# Tuning a nanobody against a putative restriction endonuclease domain

The nanobody covered a surface built from the target's N-terminal residues, several strands, a short helix and the C-terminal tail. The target was a putative restriction endonuclease domain-containing protein from Tolypothrichaceae.

Target sequence: MSIEVADSSLKYDRQVKALAYAKSGIGDYWILDVNQRKLHVYRLPSPDGYQSETILSEDVTISPLPFADCAIALRELLRSAS

Starting nanobody: QVQLVESGGGLVQAGGSLRLSCAASGSTGTILLEGWYRQAPGKQRELVATIIINGRLNYADSVKGRFTISRDNAKNTVYLQMNSLKPEDTAVYYCRHIYAESYSLPSYWGQGTQVTVSS

Predicted complex (target, then binder):
């Protein structure tokens, strides 16, 4: 698993690092975006990149299932990152 | 199952110091956040100090300059050094971890350690 905290590097983390990690077979790659207050979850690595991306929000009402109960924890994590 | 065990609480006079420890066992994932929260009687639990995965620290304004959070990776233990204690710091102090797991951000709490600061 690889996790990055993005303040000013989100584009590089999503485009360059995600491809490199997927080619290396890293199972999970997560980006905590402190500016947009989102968590990007990349899964299912392949030679062409990650085949799955899920974006989690601190707002329970717009977080996708099964992640709806993650919003409270994400809010606390983003609070500590700011 | 992650278990968090706090220690180091007790009775201390105002101006004194205590060091709290939180030992973690059964860890199975990557830690996103570690830290300390406290709850005084009749009040809501509040953040005291946290460390997140990139090493960033966060302190409540009421403890800045008096409390220091740190981590010993070899012992898998987080510390809270509390200096210049005030009666207002009296509370149960709880250790918390947030982990990264598949499709979840599981949160674990210790059982708490009482800190009482007498004037």
């Amino acid at each position: 698993m690889s996790i990055e905290v993005a303040d000013s590097s989100l584009k590089y983390d999503r485009q360059v690092k995600a491809l490199a990690y997927a080619k290396s077979g890293i199972g999970d790659y997560w980006i905590l975006d402190v500016n947009q207050r989102k968590l990007h979850v990349y899964r299912l690595p392949s030679p062409d990149g990650y085949q799955s991306e899920t974006i989690l929000s601190e707002d329970v009402t717009i977080s996708p299932l099964p992640f709806a109960d993650c919003a409270i924890a994400l809010r606390e994590l983003l609070r500590s990152a700011s | 199952q992650v278990q968090l065990v706090e220690s180091g609480g007790g009775l201390v006079q105002a101006g004194g110091s205590l060091r709290l420890s939180c030992a973690a066992s059964g860890s199975t994932g990557t830690i996103l956040l570690e830290g300390w929260y406290r709850q005084a009687p009749g009040k809501q639990r509040e953040l005291v100090a946290t460390i997140i995965i990139n090493g960033r620290l966060n302190y409540a304004d009421s403890v800045k300059g008096r409390f220091t959070i740190s981590r010993d990776n070899a012992k898998n233990t987080v510390y809270l050094q509390m200096n210049s204690l005030k009666p207002e710091d009296t509370a149960v102090y709880y250790c918390r971890h947030i982990y990264a797991e598949s499709y979840s951000l599981p949160s674990y709490w210790g059982q708490g350690t009482q800190v009482t600061v007498s004037s």

Every structure and binding effect here was predicted by computer, and none was measured. Numbering runs sequentially along each chain, without an antibody scheme. All mutations were in the binder, and each variant was built on and compared with the best design so far.

## The CDR loops across the helix and tail

Once R56W/I98E/S102D was introduced, the predicted interaction weakened sharply. The binder's Arg56 had hydrogen-bonded to the backbone of target Ala81, and its Ile98 had rested against target Ala73 and Glu76. The variant had no reliable binding pose, but a new carboxylate beside Glu76 may have been repelled.

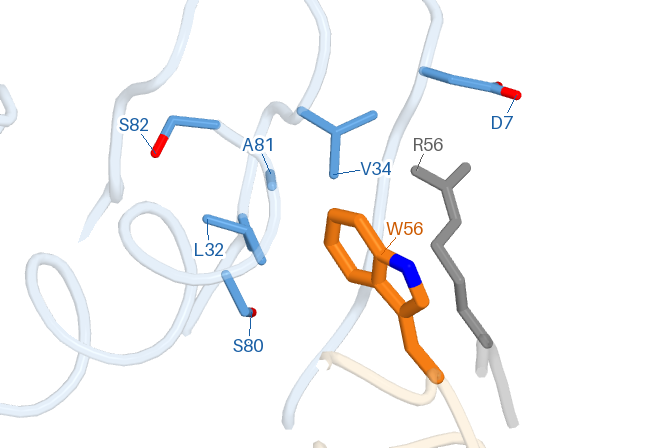
R56W near target Ser80, Ala81 and Ser82, with the old side chain gray, the new one orange and target residues blue. Dashes in these pictures mark polar contacts in a single prediction; the text counts only contacts that most of the models share.

With N54S/S104P in the binder, expected affinity fell steeply. Asn54 had leaned on target Val5, while Ser104 had only grazed the target. No trustworthy complex emerged. Proline restricts the backbone and could have bent CDR3, though the lost Asn54 side chain may also have mattered.

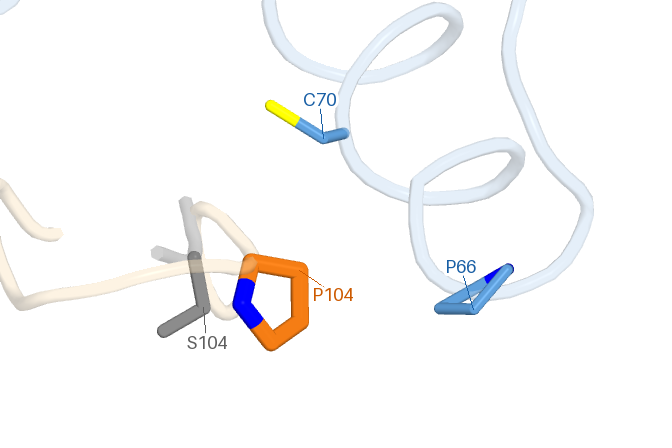
S104P beside target Pro66 and Cys70.

Compared with the starting design, T30G/T50D/L105V produced far looser predicted binding. Thr30 had touched target Met1 and Ile3, and Thr50 had hydrogen-bonded to target Ser80. Leu105 had sat in a hydrophobic pocket formed by the target's Trp30, Leu39, Cys70, Ala73 and Leu74. The variant could not be placed with confidence, and the shorter valine may have underfilled that pocket.

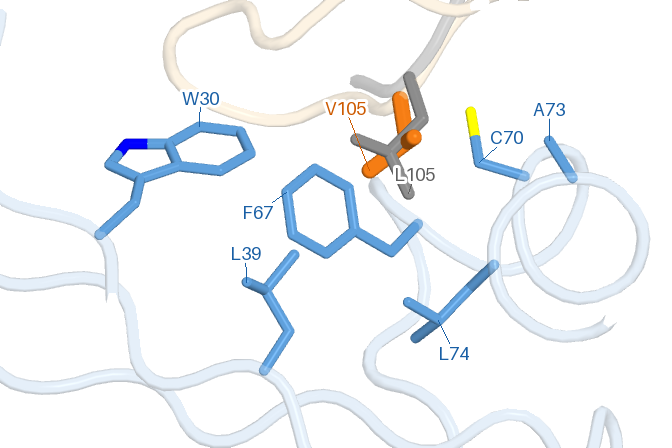
L105V among target Trp30, Leu39, Cys70, Ala73 and Leu74.

Predicted affinity for the T30S/L32N/L105M variant went far down, and its pose was uncertain. The binder's Leu32 had bridged target Ile3 and Leu77, a greasy setting that probably suits a polar amide poorly. Methionine kept position 105 hydrophobic, but with a different shape and more flexibility.

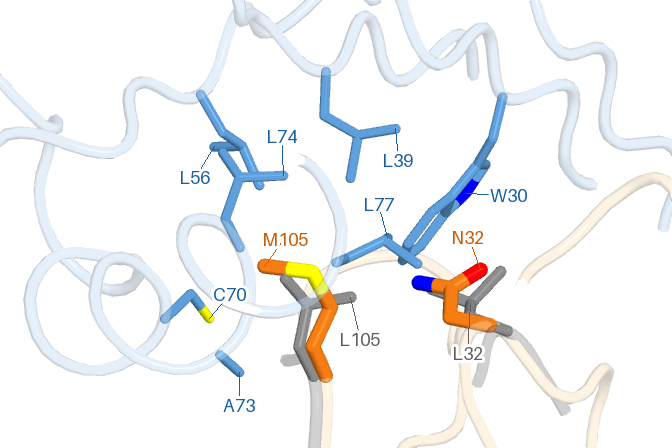
L105M and L32N superimposed on the earlier design's pose, near target Trp30, Leu39 and Leu77.

When I52L/R56N/S104Y was applied, modelled binding weakened. Ile52 had lain against target Leu77, Ser80 and Ala81, whereas leucine met Val5 and Ala81. Asn56 lost the hydrogen bond to target Ala81, and Tyr104 hardly reached the target. Elsewhere, the binder's Arg96 gained a salt bridge to target Glu76, and Ile98 and Leu105 picked up target Leu77, evidently without making up the difference.

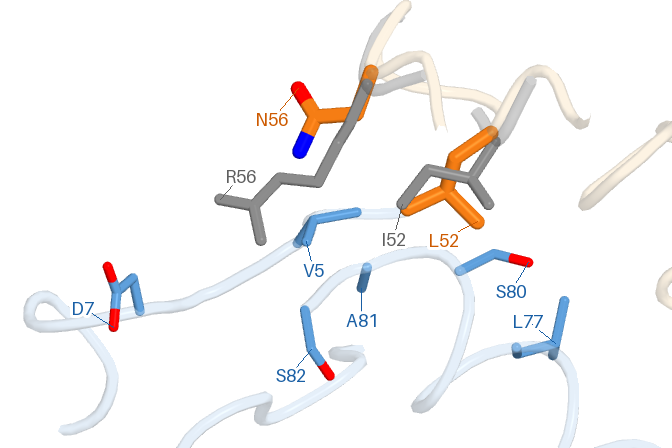
I52L and R56N near target Val5, Leu77, Ser80 and Ala81.

Here N54L/S102P/L105I lowered predicted binding greatly, leaving no dependable pose. Isoleucine is as large as leucine but branches closer to the backbone, so it may have fitted the pocket by target Trp30 badly. A stiffened CDR3 or a disturbed contact with target Val5 was also possible.

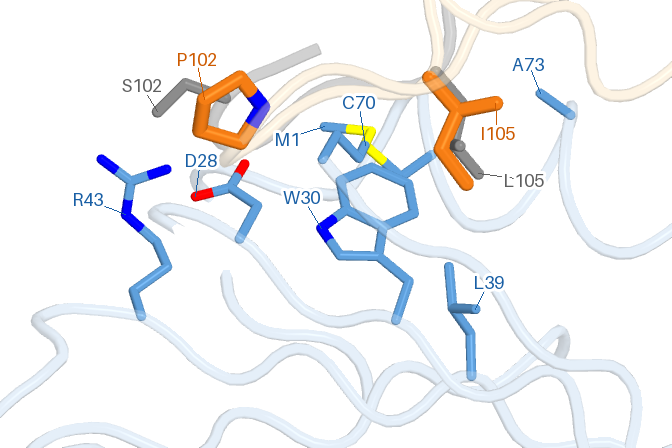
L105I and S102P near target Trp30, Leu39 and Arg43.

Once R56L/N58L went in, the modelled interaction became much weaker, with no settled geometry. The binder's Arg56 and Asn58 had met the target's tail at Ala81 and Ser80. Leucine side chains cannot hydrogen-bond, so this polar stretch may have been left without a partner.

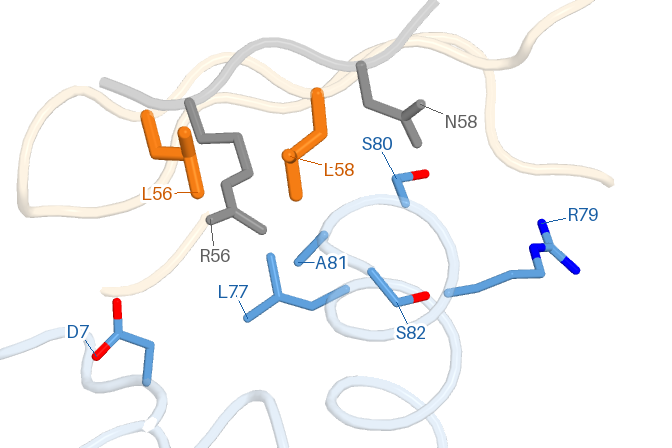
R56L and N58L alongside target Arg79, Ser80, Ala81 and Ser82.

## CDR1 and the tip of CDR3

For a binder carrying L32E/L33K/S102E, affinity was expected to fall a long way. Both leucines had touched target Leu77, and Leu33 had also met target Glu76. Lysine might have paired with that acid, but no credible pose showed it. Burying Glu32 between target Ile3 and Leu77 would probably have been costly.

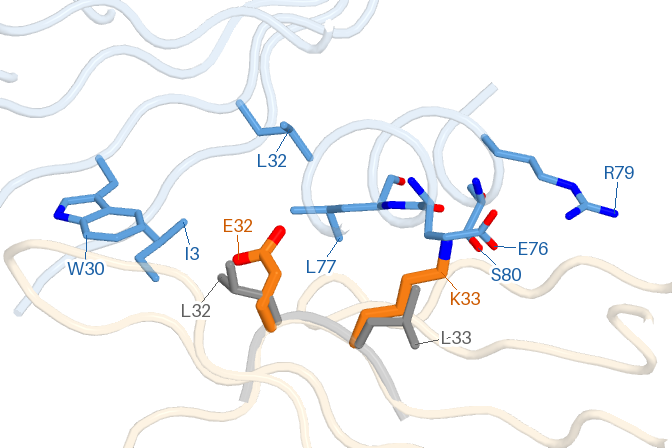
L32E and L33K superimposed on the earlier design's pose, near target Ile3, Glu76 and Leu77.

G29F/E101G/Y103W, set against the starting design, gave tighter predicted binding. Trp103 covered the same target residues as tyrosine had: Arg43, Pro66 and Phe67. Phe29 made no lasting contact, and Gly101 only brushed target Trp30 and Arg43, so the contacts did not explain the gain. This became the best design so far, with all three mutations carried forward.

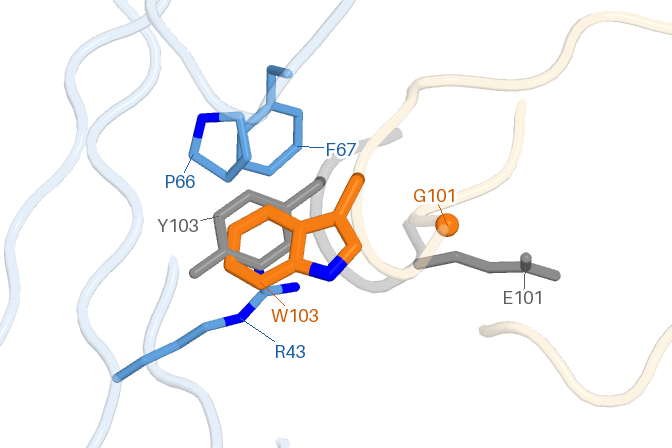
Y103W and E101G near target Arg43, Pro66 and Phe67.

Predicted affinity for the L32F/R56K/A100V variant dropped heavily, and the complex could not be modelled reliably. Ala100 had fitted against target Met1 and Trp30. Enlarging both it and the binder's Leu32 may have crowded the interface, while lysine may not have reproduced arginine's hold on the tail.

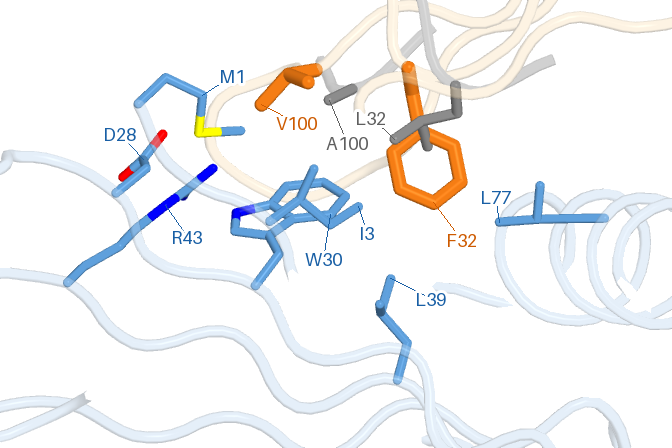
L32F and A100V near target Met1, Ile3, Trp30 and Leu77.

When L33R/R56N/S102K was applied, computed binding strengthened. Arg33 kept leucine's contact with target Leu77 and added both a salt bridge to target Glu76 and a hydrogen bond to its backbone. That plausibly drove the gain, though it was not tested alone. Asn56 let go of the tail, where the binder's Asn58 now bonded to the Ala81 backbone and Thr50 lost its bond to Ser80. Lys102 retained serine's backbone hydrogen bond to target Arg43. All three mutations were kept.

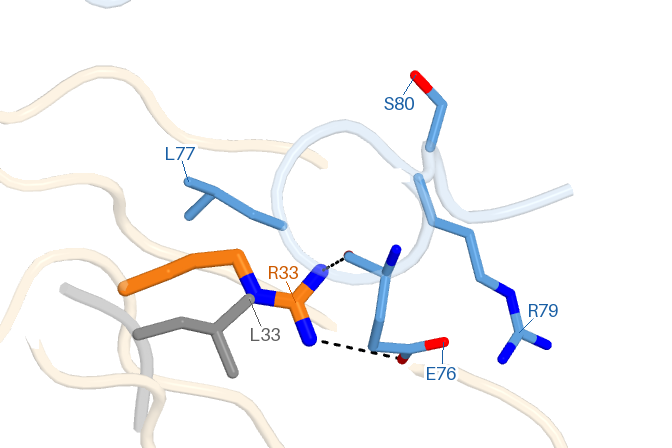
L33R beside target Glu76, Leu77, Arg79 and Ser80.

## CDR2 and the target's N-terminal strand

Here I53F/N56R kept predicted binding about steady. Ile53 had touched only target Ile3, and phenylalanine spread onto the target's Glu4, Val5 and Leu32 as well. However, the binder's Thr30 and Leu32 lost their hold on Ile3, suggesting that contact was traded rather than added. Arg56 merely skimmed target Val5 and Val34. Neither mutation was retained.

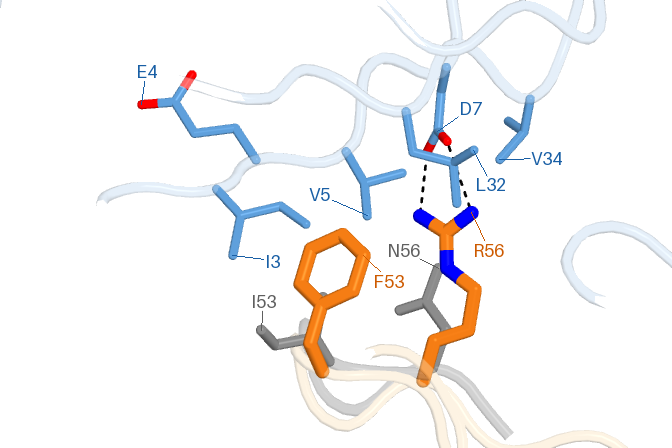
I53F and N56R near target Ile3, Glu4, Val5 and Val34.

Once L32F/I53A/Y59S was introduced, the predicted interaction deteriorated badly and no clear pose remained. The binder's Leu32 and Ile53 had both rested on target Ile3, so enlarging one and shrinking the other may have spoiled their joint fit. Tyr59 had been only marginally involved.

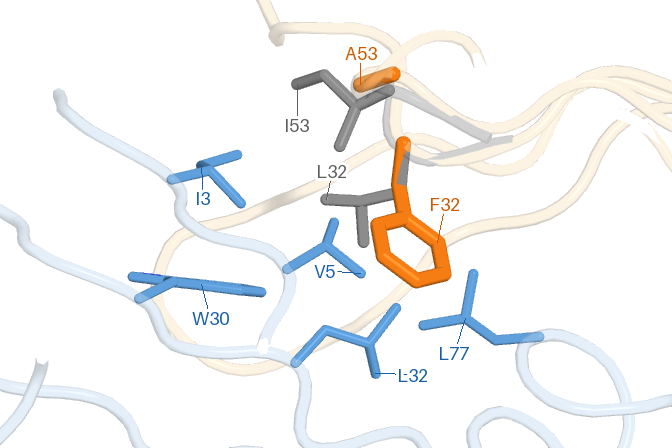
L32F and I53A superimposed on the earlier design's pose, near target Ile3, Val5, Trp30 and Leu77.

With R33H/I52R/S104I in place, expected affinity fell far, and the binding mode was unresolved. Histidine is shorter than arginine and mostly neutral, so it probably could not keep the salt bridge to target Glu76. Arg52 also brought a bulky charge close to the target's hydrophobic Val5.

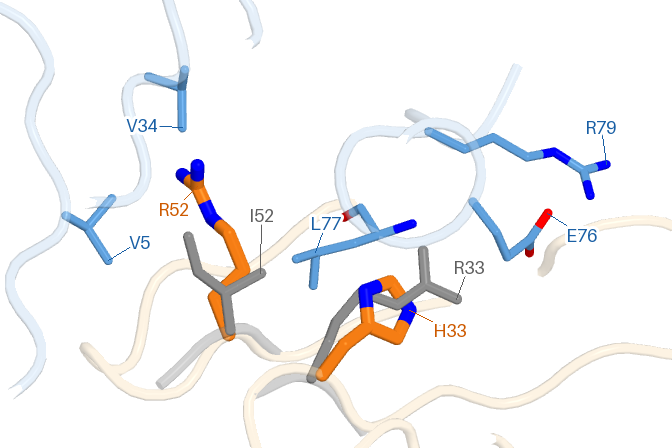
R33H and I52R superimposed on the earlier design's pose, near target Val5, Glu76 and Leu77.

## CDR3 and the face around the helix

Relative to the best design so far, K102S/W103Y produced tighter modelled binding. Ser102 preserved the backbone hydrogen bond to target Arg43, while Tyr103 kept target Pro66 but gave up tryptophan's contacts with Arg43 and Phe67. The contacts offered no clear reason, although removing a positive charge near Arg43 may have helped. Both reversions to the starting residues were carried forward.

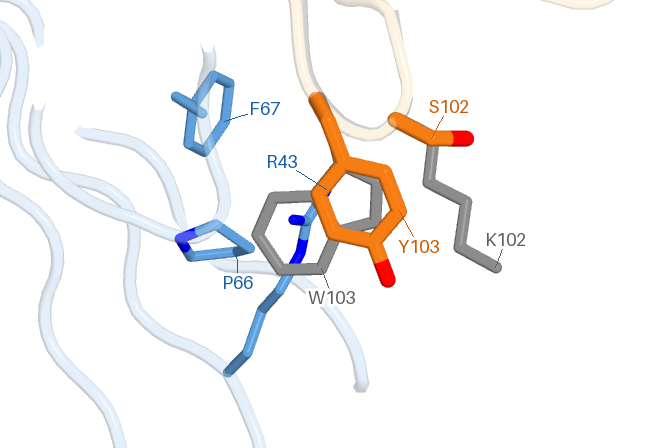
W103Y and K102S by target Arg43, Pro66 and Phe67.

Predicted affinity for the R33K/S104Y/L105N variant went sharply down, without a convincing pose. Asparagine replaced a leucine surrounded by target Trp30, Leu39, Leu56, Ala73 and Leu74, a poor home for a polar group. Lys33 kept the charge, but may have lacked arginine's ability to engage both the side chain and backbone of target Glu76.

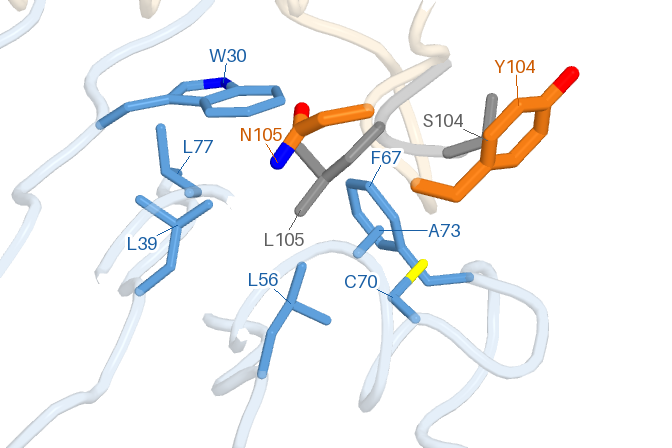
L105N and S104Y superimposed on the earlier design's pose, near target Trp30, Leu39, Leu56 and Phe67.

When T30F/N54T/R96N was applied, modelled binding weakened greatly and the pose became unreliable. Thr30 and Asn54 had met target Ile3 and Val5, respectively, and Arg96 had formed a salt bridge with target Glu76. Neutral asparagine could not supply that pairing, and phenylalanine may have been too large beside Ile3.

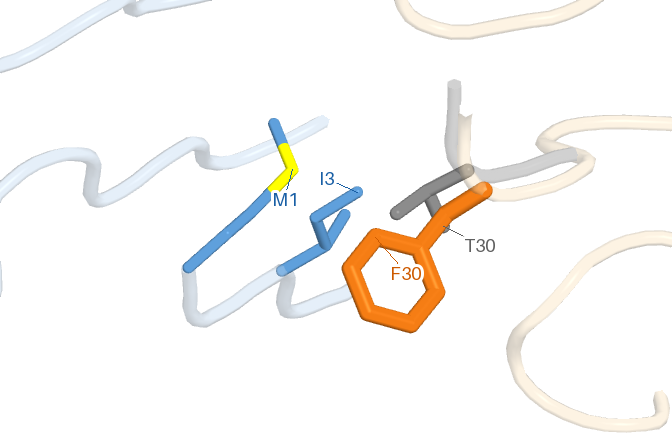
T30F superimposed on the earlier design's pose, next to target Met1 and Ile3.

Here N58D/Y103W/L105F lowered predicted binding severely, with no secure placement on the target. Trp103 had been tolerated earlier, which cast suspicion on the other two mutations. Aspartate lacks the hydrogen-bond donor that Asn58 may have offered the backbone of target Ala81, and phenylalanine may have overfilled the pocket.

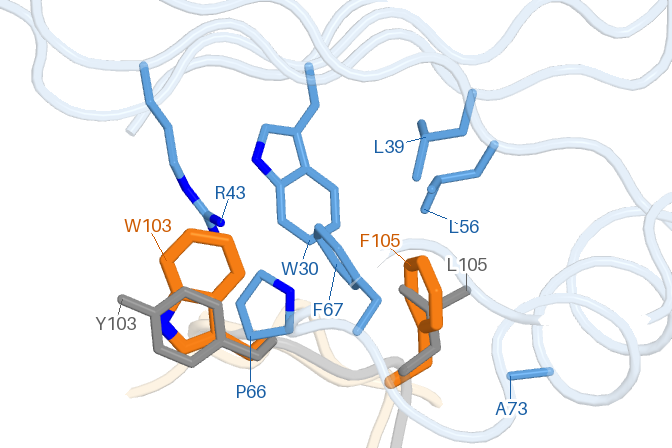
L105F and Y103W near target Trp30, Leu39, Pro66 and Phe67.

Once L32I/R33L/I98L was introduced, the computed interaction became far weaker and its geometry doubtful. Leu33 gave up the salt bridge to target Glu76, although earlier designs had held a pose with leucine there. The altered branching at binder positions 32 and 98, both against target Leu77, may therefore have contributed.

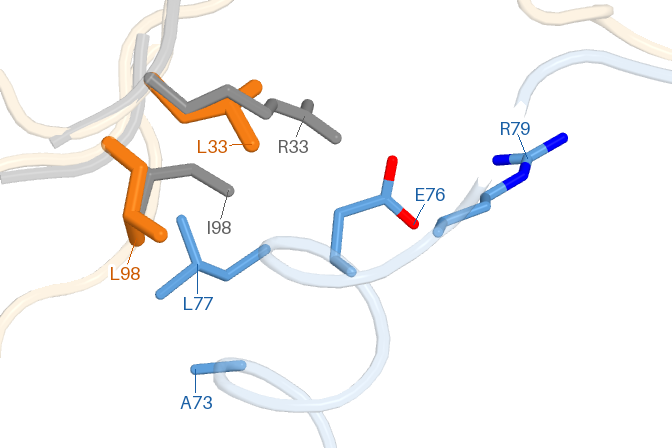
L32I's companion mutations R33L and I98L superimposed on the earlier design's pose, near target Ala73, Glu76 and Leu77.

## What the target wants from a binder

The best design overall was the K102S/W103Y variant, which differed from the start by G29F/L33R/R56N/E101G. It had a confidently modelled interface and was predicted to bind far better than the starting nanobody.

Its sequence: QVQLVESGGGLVQAGGSLRLSCAASGSTFTILREGWYRQAPGKQRELVATIIINGNLNYADSVKGRFTISRDNAKNTVYLQMNSLKPEDTAVYYCRHIYAGSYSLPSYWGQGTQVTVSS

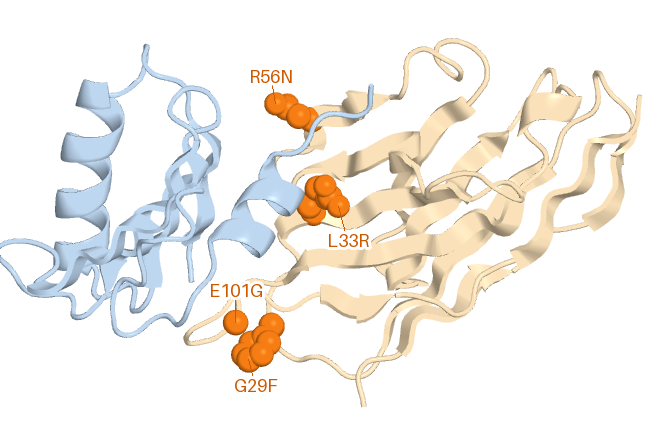
The whole final complex, with the target pale blue, the binder pale orange and side chains that differ from the start as orange spheres.

Mutations always came in groups, so each preference is an inference. The predictions favored leucine at binder position 105, in the pocket lined by target Trp30, Leu39, Leu56, Ala73 and Leu74, and leucine at 32, between target Ile3 and Leu77. Every variant that replaced either one fared far worse, even with similar hydrophobic residues.

Around target Glu76, they favored the binder's Arg33 and Arg96 for salt bridges, Tyr37 for a hydrogen bond and Ile98 for nonpolar contact. Binder residues Thr30, Ile52, Ile53 and Asn54 covered the N-terminal strand, Asn58 bonded to the tail's backbone, and Tyr103 rested on target Pro66. Position 56 did not need arginine, and extra aromatic contact at 53 or 103 brought no clear benefit.

The predictions argued against introducing acids near Glu76, polar groups at the hydrophobic sites, prolines in CDR3, or changes of shape at the two central leucines.